Student: What surface does this minibinder cover on its target, 5-formyltetrahydrofolate cyclo-ligase from Dichelobacter nodosus?

Target: MIDVRNTRKEVRAKRAAICGAVRATKSQQASQFILEFMQQIEPVEEIGLFLSIAEEIDTHYLIETLFQRQKKLFLPIVTAKGAALQWRAYYQGETLNNGALNIPVPAPKNDAPDRQNPPKMVVAPLVAYDACGHRIGMGGGFYDRSFAGKVRGQAPYLIGMAYACQEIPLFTAERWDIPLDALGNENGLIQFK

Starting binder: MSKKEQEVEEFLSAEEEDDDDRDLLYELAAILMTKHGVKYDVTELDDLSFEELKEQIRKYAKQ

This is the structural model for those sequences.
């Protein structure tokens, strides 16, 4: 049994130590492995992903490359505690608005309404992961609710993006926790079975 | 109380002191601090009390 709170504290400290040029390099390396994986599996036009906080691996290179490949990007929107995420279109160069609780979000789009069903491919943040694709998320259970009923290896695909230092020893996940299909870090891509 | 202030207080009053709700408050505070360009020490933020985390959110969510 792991102490989830203590594990989150320990791993957050490890990832926060990665900053500056080292963060940029590791973030680009992880992005490249994820992009290669995306090309190998079923072609998708719509991709959900996230905007990094300061201590997270940086999705900037991934986002810009996907825009260059003319992919349609979606960001997760929290609407209420206990709800599944909504997915909102994010356009290249868009200035973010202040959403609920002053959280930055893209503007709603009439021609691409928010939707609850995730895009067929989603790159997700996490605090920790293990060798079997179990993850410790940010809290609130939003990804688990949004992907309820998901079958590993089938769309919607759930791909973690994280540093190698965020790996922890194998642990027993809760039965409602949704595992990853794959994880990209600076050292490579791990595909879970 | 303004509409924005009421929204924040309603959200914060619904949070219970458990590991999952605390981590959600951490994440919200980190998002808001990142938005405002505020550097934060992860260990200090992780060590804040439940009420201290709520105060960080109040500070930035009510602009």
């Amino acid at each position: 049994m792991i102490d989830v709170r203590n594990t989150r504290k320990e791993v957050r400290a490890k990832r926060a130590a990665i900053c500056g040029a080292v963060r940029a390099t590791k973030s680009q390396q992880a992005s490249q492995f994820i992009l290669e994986f995306m090309q190998q599996i079923e072609p998708v036009e719509e991709i959900g992903l996230f905007l990094s906080i300061a201590e997270e691996i940086d999705t900037h290179y991934l986002i810009e490359t996907l825009f260059q490949r003319q992919k349609k990007l979606f960001l997760p929107i929290v609407t209420a505690k206990g709800a599944a995420l909504q997915w909102r279109a994010y356009y290249q160069g868009e200035t973010l608005n202040n959403g609920a609780l002053n959280i930055p979000v893209p503007a709603p789009k009439n021609d691409a309404p928010d939707r609850q069903n995730p895009p067929k491919m989603v790159v997700a943040p996490l605090v920790a992961y293990d060798a079997c694709g179990h993850r410790i998320g940010m809290g609130g259970g939003f990804y688990d609710r949004s992907f309820a009923g998901k079958v590993r290896g089938q769309a919607p695909y759930l791909i973690g993006m994280a540093y190698a230092c965020q790996e922890i020893p194998l642990f027993t996940a809760e039965r409602w926790d949704i595992p990853l299909d794959a994880l990209g870090n600076e050292n490579g891509l791990i595909q879970f079975k | 109380m303004s509409k924005k202030e009421q929204e924040v207080e309603e959200f914060l009053s619904a949070e219970e002191e458990d590991d999952d709700d605390r981590d959600l408050l951490y994440e919200l505070a980190a998002i808001l601090m990142t938005k405002h360009g505020v550097k934060y020490d992860v260990t200090e933020l992780d060590d804040l009390s439940f009420e201290e985390l709520k105060e960080q959110i109040r500070k930035y969510a009510k602009q």

Tutor: It covers a basic helix bearing Arg5, Arg8, Lys9 and Arg12, a loop with Ile53 and acidic Glu55 and Glu56, a hydrophobic patch at Leu101 and Ile103, and a glycine-rich stretch from Met138 to Phe142. All structures and changes in binding here are predictions, not measurements. Each trial is compared with the parent, the best design so far.

Student: Is binding enhanced by mutating binder Asp20 to Met and Asp47 to Glu?

Tutor: No, it is predicted to be essentially unaltered. Met20 still lies against target Gly139 and hydrogen-bonds to Gly140, backbone to backbone, while Glu47 keeps the salt bridge to target Lys9. Neither mutation is retained.

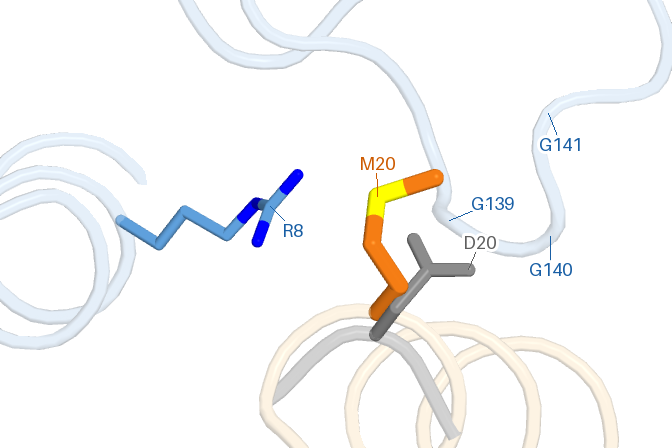
Asp20 to Met near target Gly139 and Gly140, with the old side chain gray, the new one orange and target residues blue. In every panel, a dashed line is a polar contact in that particular model; only those that persist from model to model count as bonds in the text.

Student: Briefly, what do Phe11 to Met and Ala30 to Arg do for binding?

Tutor: No effect is predicted, so the parent stays. Met11 meets target Leu101 as Phe did. Arg30 gains salt bridges to target Glu55 and Glu56 but approaches the target's like-charged Arg15, and binder Tyr26 loses its hydrogen bond to Glu55. Gains and losses may cancel.

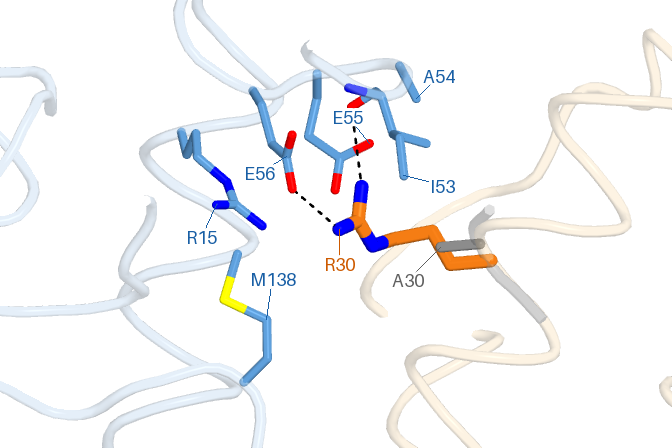
Ala30 to Arg with target Arg15, Ile53, Glu55 and Glu56.

Student: I'm deciding whether to order Ala14 to Thr with Arg22 to His. Does it bind better or worse than the parent?

Tutor: Neither; computed binding is about the same, and the parent stays. His22 replaces a like-charge encounter with target Arg5 with a hydrogen bond, which looks favorable but brings no evident gain. Thr14, like Ala, only grazes target Lys81.

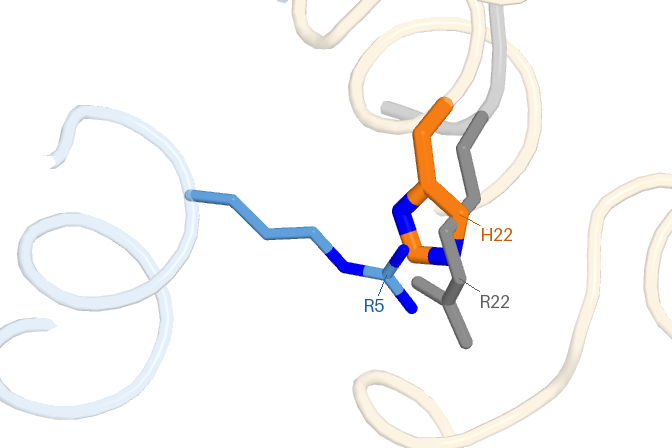
Arg22 to His beside target Arg5.

Student: If we mutate Val42 to Tyr and Ala61 to Tyr, do we lose affinity?

Tutor: Yes, predicted affinity falls, so both are dropped. Tyr61 adds contact with target Asn102, while Tyr42 reaches target Ala13 but leaves Glu55. Binder Tyr26 also loses Glu55, and Asp20 its hydrogen bond to target Gly140. Either bulky ring could be disturbing the fit.

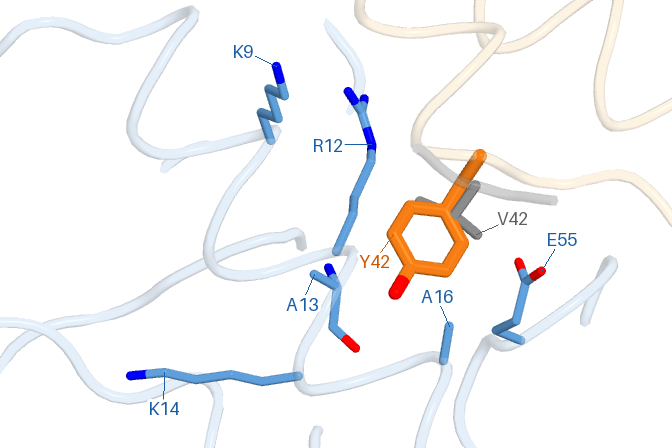
Val42 to Tyr with target Arg12, Ala13, Ala16 and Glu55.

Student: Would you expect Glu7 to Ile and Thr34 to Met to help the binder engage?

Tutor: No, they are expected to hinder engagement and are dropped. Ile7 trades target Leu101 for Val78, Thr79 and Ala80. Met34 loses threonine's hydrogen bond to the target's Ala54 backbone, and binder Tyr26 and Asp20 lose hydrogen bonds too. These polar losses may outweigh the new contacts.

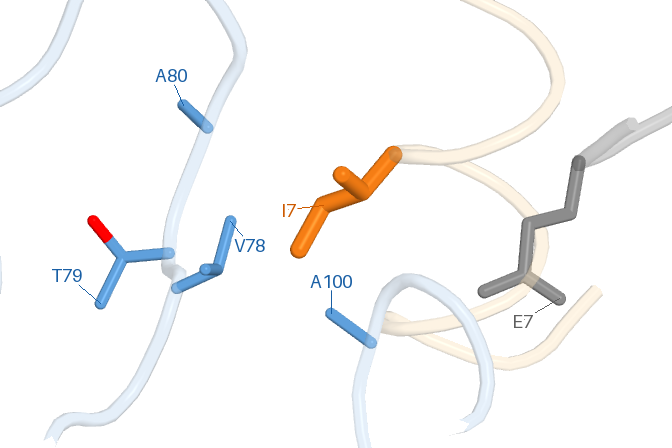
Glu7 to Ile near target Val78, Thr79, Ala80 and Ala100, with the old binder overlaid on the new pose.

Student: Do Glu27 to His and Leu28 to Ile enhance binding?

Tutor: Yes, predicted binding is enhanced, and this becomes the parent. Glu27 sits near the target's negative Glu56; His27 removes that pairing, keeps target Met138 and adds Ile53. Ile28 touches target Leu101 as well as Ile103. Less repulsion and fuller hydrophobic contact along the binder's second helix are both plausible causes.

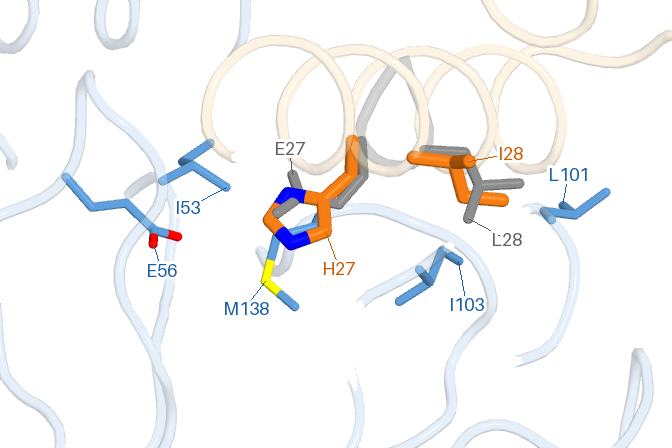
Glu27 to His and Leu28 to Ile with target Ile53, Glu56, Leu101, Ile103 and Met138.

Student: In short, how does Val8 to Trp affect binding?

Tutor: It has no computed effect and is not kept. In the first helix, Trp8 preserves valine's contact with target Leu101 and reaches Val78, but valine apparently suffices.

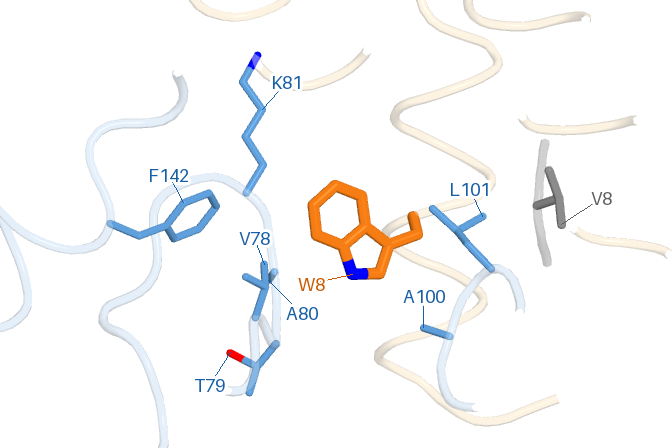
Val8 to Trp near target Val78 and Leu101, with the old binder overlaid on the new pose.

Student: Would an Ile31 to Val variant bind better or worse?

Tutor: About the same, by prediction, so Ile stays. Valine still nestles against target Ile53 and Ile103, suggesting the extra carbon is dispensable.

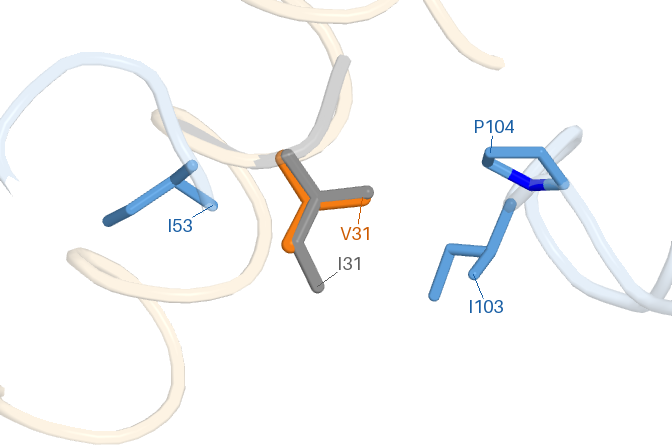
Ile31 to Val with target Ile53, Ile103 and Pro104.

Student: Do Ala14 to Gly and Lys62 to Asp cost affinity?

Tutor: No, modelled affinity is kept, and the parent stands. Ala14 only brushes target Lys81, and Lys62 target Asn102. Their replacements make no lasting contact, so there is probably little to lose.

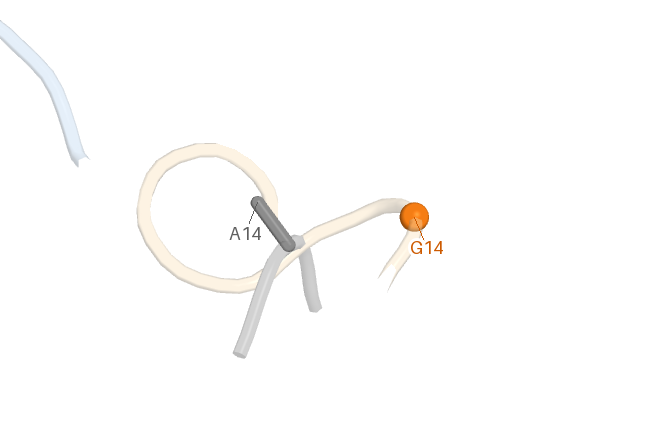
Ala14 to Gly, with the old binder overlaid on the new pose and no target residue close enough to draw.

Student: Should Glu15 to Asp help engagement?

Tutor: No, predicted engagement seems unaffected, and the parent stays. In this comparison, either acid in the binder's loop merely skims target Lys81.

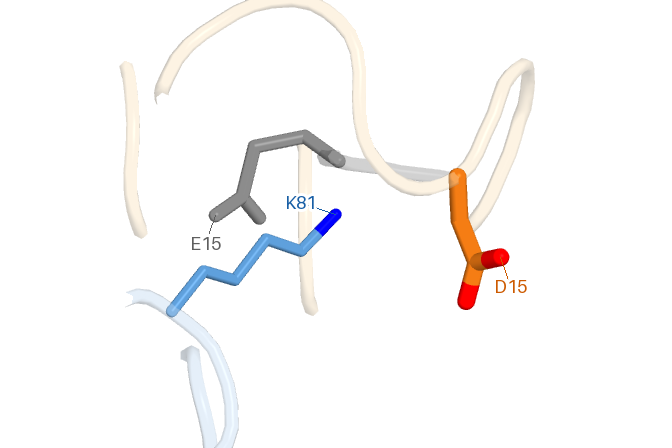
Glu15 to Asp near target Lys81, with the old binder overlaid on the new pose.

Student: Is binding enhanced by Phe11 to Met alone?

Tutor: No, it is computed to be essentially unaltered, so Phe stays. Met11 keeps target Leu101 and adds Ala100, suggesting this hydrophobic contact needs no aromatic ring.

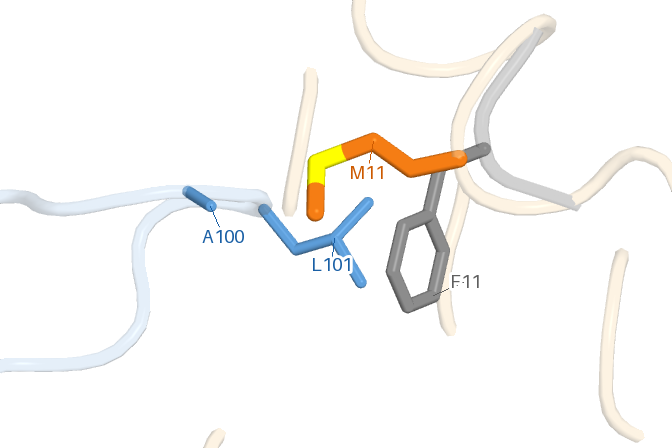
Phe11 to Met with target Ala100 and Leu101.

Student: Briefly, what about Asp23 to Ala with His27 to Met?

Tutor: The pair impairs predicted binding and is dropped. Ala23 gives up salt bridges to target Arg8 and Arg12, while Met27 keeps target Met138 but loses Ile53. Binder Asp20 also lets go of the target's glycine loop. This trial cannot apportion the blame.

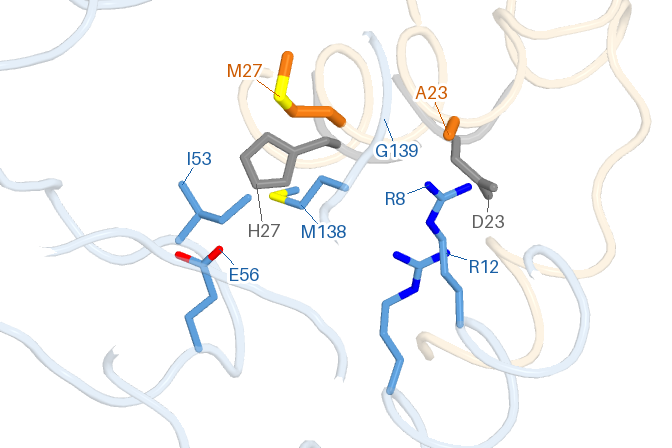
Asp23 to Ala and His27 to Met with target Arg8, Arg12, Ile53 and Met138.

Student: Suppose I order Ala30 to Arg alone. Better or worse than the parent?

Tutor: Worse; predicted binding drops, so Ala stays. Arg30 exchanges contact with target Ile53 for a salt bridge to Glu55, and binder Tyr26 loses its hold on that glutamate. The two may compete for it. The earlier, neutral Arg30 variant also reaches target Ile53 and Glu56, which may compensate there.

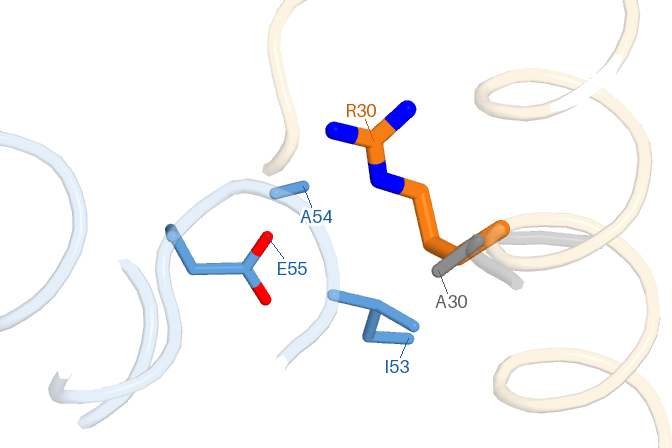
Ala30 to Arg with target Ile53, Ala54 and Glu55.

Student: If we mutate Ala14 to Ser and Asp23 to Ala, do we lose affinity?

Tutor: No, we gain predicted affinity, and both mutations enter the parent. Ser14 has no stable target contact, and Ala23 still touches target Arg8 but forfeits the salt bridges to Arg8 and Arg12. The contacts don't explain the gain. It does cast suspicion on Met27 in the earlier Ala23 variant, without isolating it.

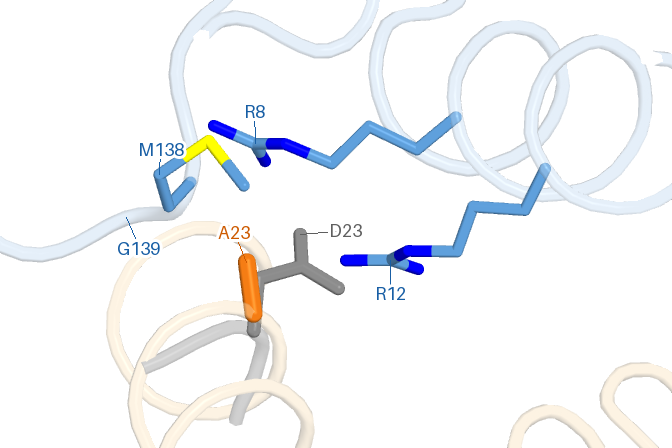
Asp23 to Ala with target Arg8, Arg12, Met138 and Gly139.

Student: Would you expect Thr34 to Ile and Asp46 to Val to help?

Tutor: No, they are expected to hinder engagement and are dropped. Ile34 stays against target Ile53 and Ala54 but loses the hydrogen bond to the Ala54 backbone. Val46 touches target Lys9 and Arg12 but cannot form aspartate's salt bridge to Arg12. Either polar loss could matter.

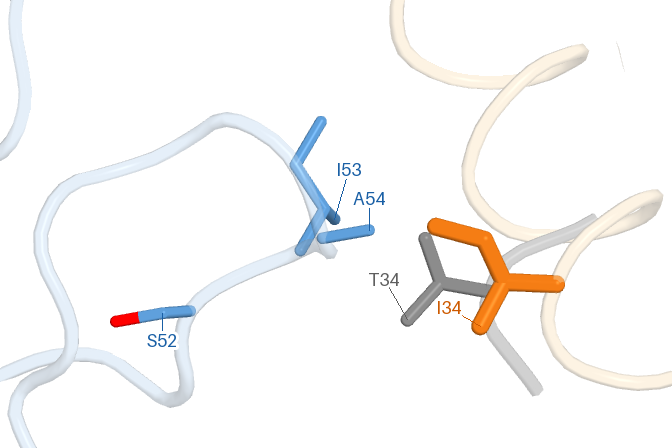
Thr34 to Ile with target Ser52, Ile53 and Ala54.

Student: Does Glu15 to Ile enhance binding?

Tutor: Yes, modelled binding is enhanced, making this the parent. Glu15 has a salt bridge to target Lys81 in the preceding parent; Ile15 simply rests against that lysine. Meanwhile, binder Ser14's backbone gains a hydrogen bond to Lys81, and binder Glu7 gains one to the target's Leu101 backbone. The loop mutation may help the first helix settle.

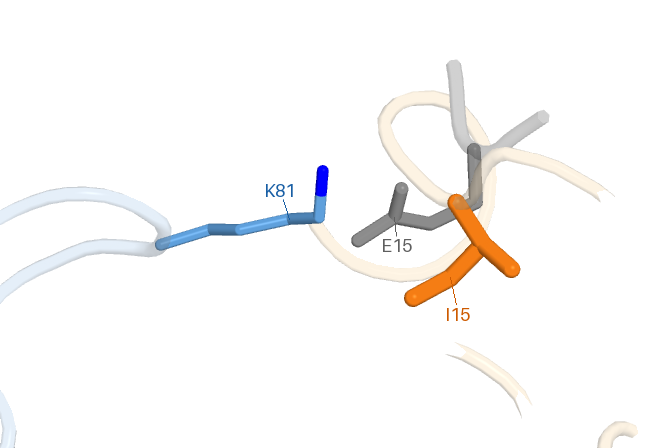
Glu15 to Ile beside target Lys81.

Student: In brief, what does Leu24 to Asp do to binding?

Tutor: It is predicted to impair it, so Leu stays. Asp24 hydrogen-bonds to the target's Gly140 backbone, while binder Asp20 loses that bond. Leucine's contact with target Phe142 and backbone hydrogen bond with Met138 also vanish. A charge probably suits this aromatic neighborhood poorly.

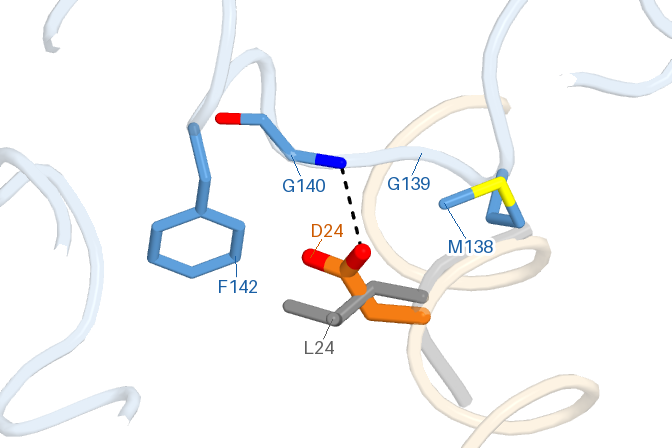
Leu24 to Asp with target Met138, Gly139, Gly140 and Phe142.

Student: Which design is best overall?

Tutor: The one carrying Ala14 to Ser, Glu15 to Ile, Asp23 to Ala, Glu27 to His and Leu28 to Ile. It is predicted to bind far better than the start, and its interface is modelled with confidence.

Final binder: MSKKEQEVEEFLSSIEEDDDDRALLYHIAAILMTKHGVKYDVTELDDLSFEELKEQIRKYAKQ

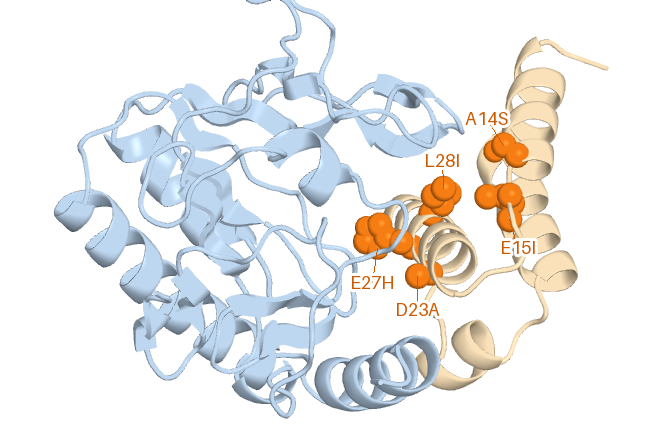
The final complex, with the target pale blue, the binder pale orange and side chains that differ from the start as orange spheres.

Student: So what does this target want from a binder?

Tutor: The predictions favor a largely hydrophobic face on the binder's second helix: Leu24 against target Phe142, and Ile28, Ile31 and Leu32 around target Ile103, with valine tolerated at 31. They favor His27 over an acid near target Glu56, at least alongside Ile28. Binder positions 8 and 11 accept different hydrophobic side chains against target Leu101, and position 15 does better with isoleucine than glutamate beside target Lys81.

Around that face, the favored designs keep polar links: binder Tyr26 to target Glu55, binder Thr34 and Asp20 to the backbones of target Ala54 and Gly140, and binder acids at 46 and 47 to target Arg12 and Lys9. Their individual worth is inferred, and salt bridges are no guarantee of gain, since predicted binding improves in variants that remove those at binder positions 15 and 23. The predictions argue against aspartate at binder position 24, arginine alone at 30, the paired tyrosines at 42 and 61, and combinations that trade Thr34's hydrogen bond for hydrophobic bulk.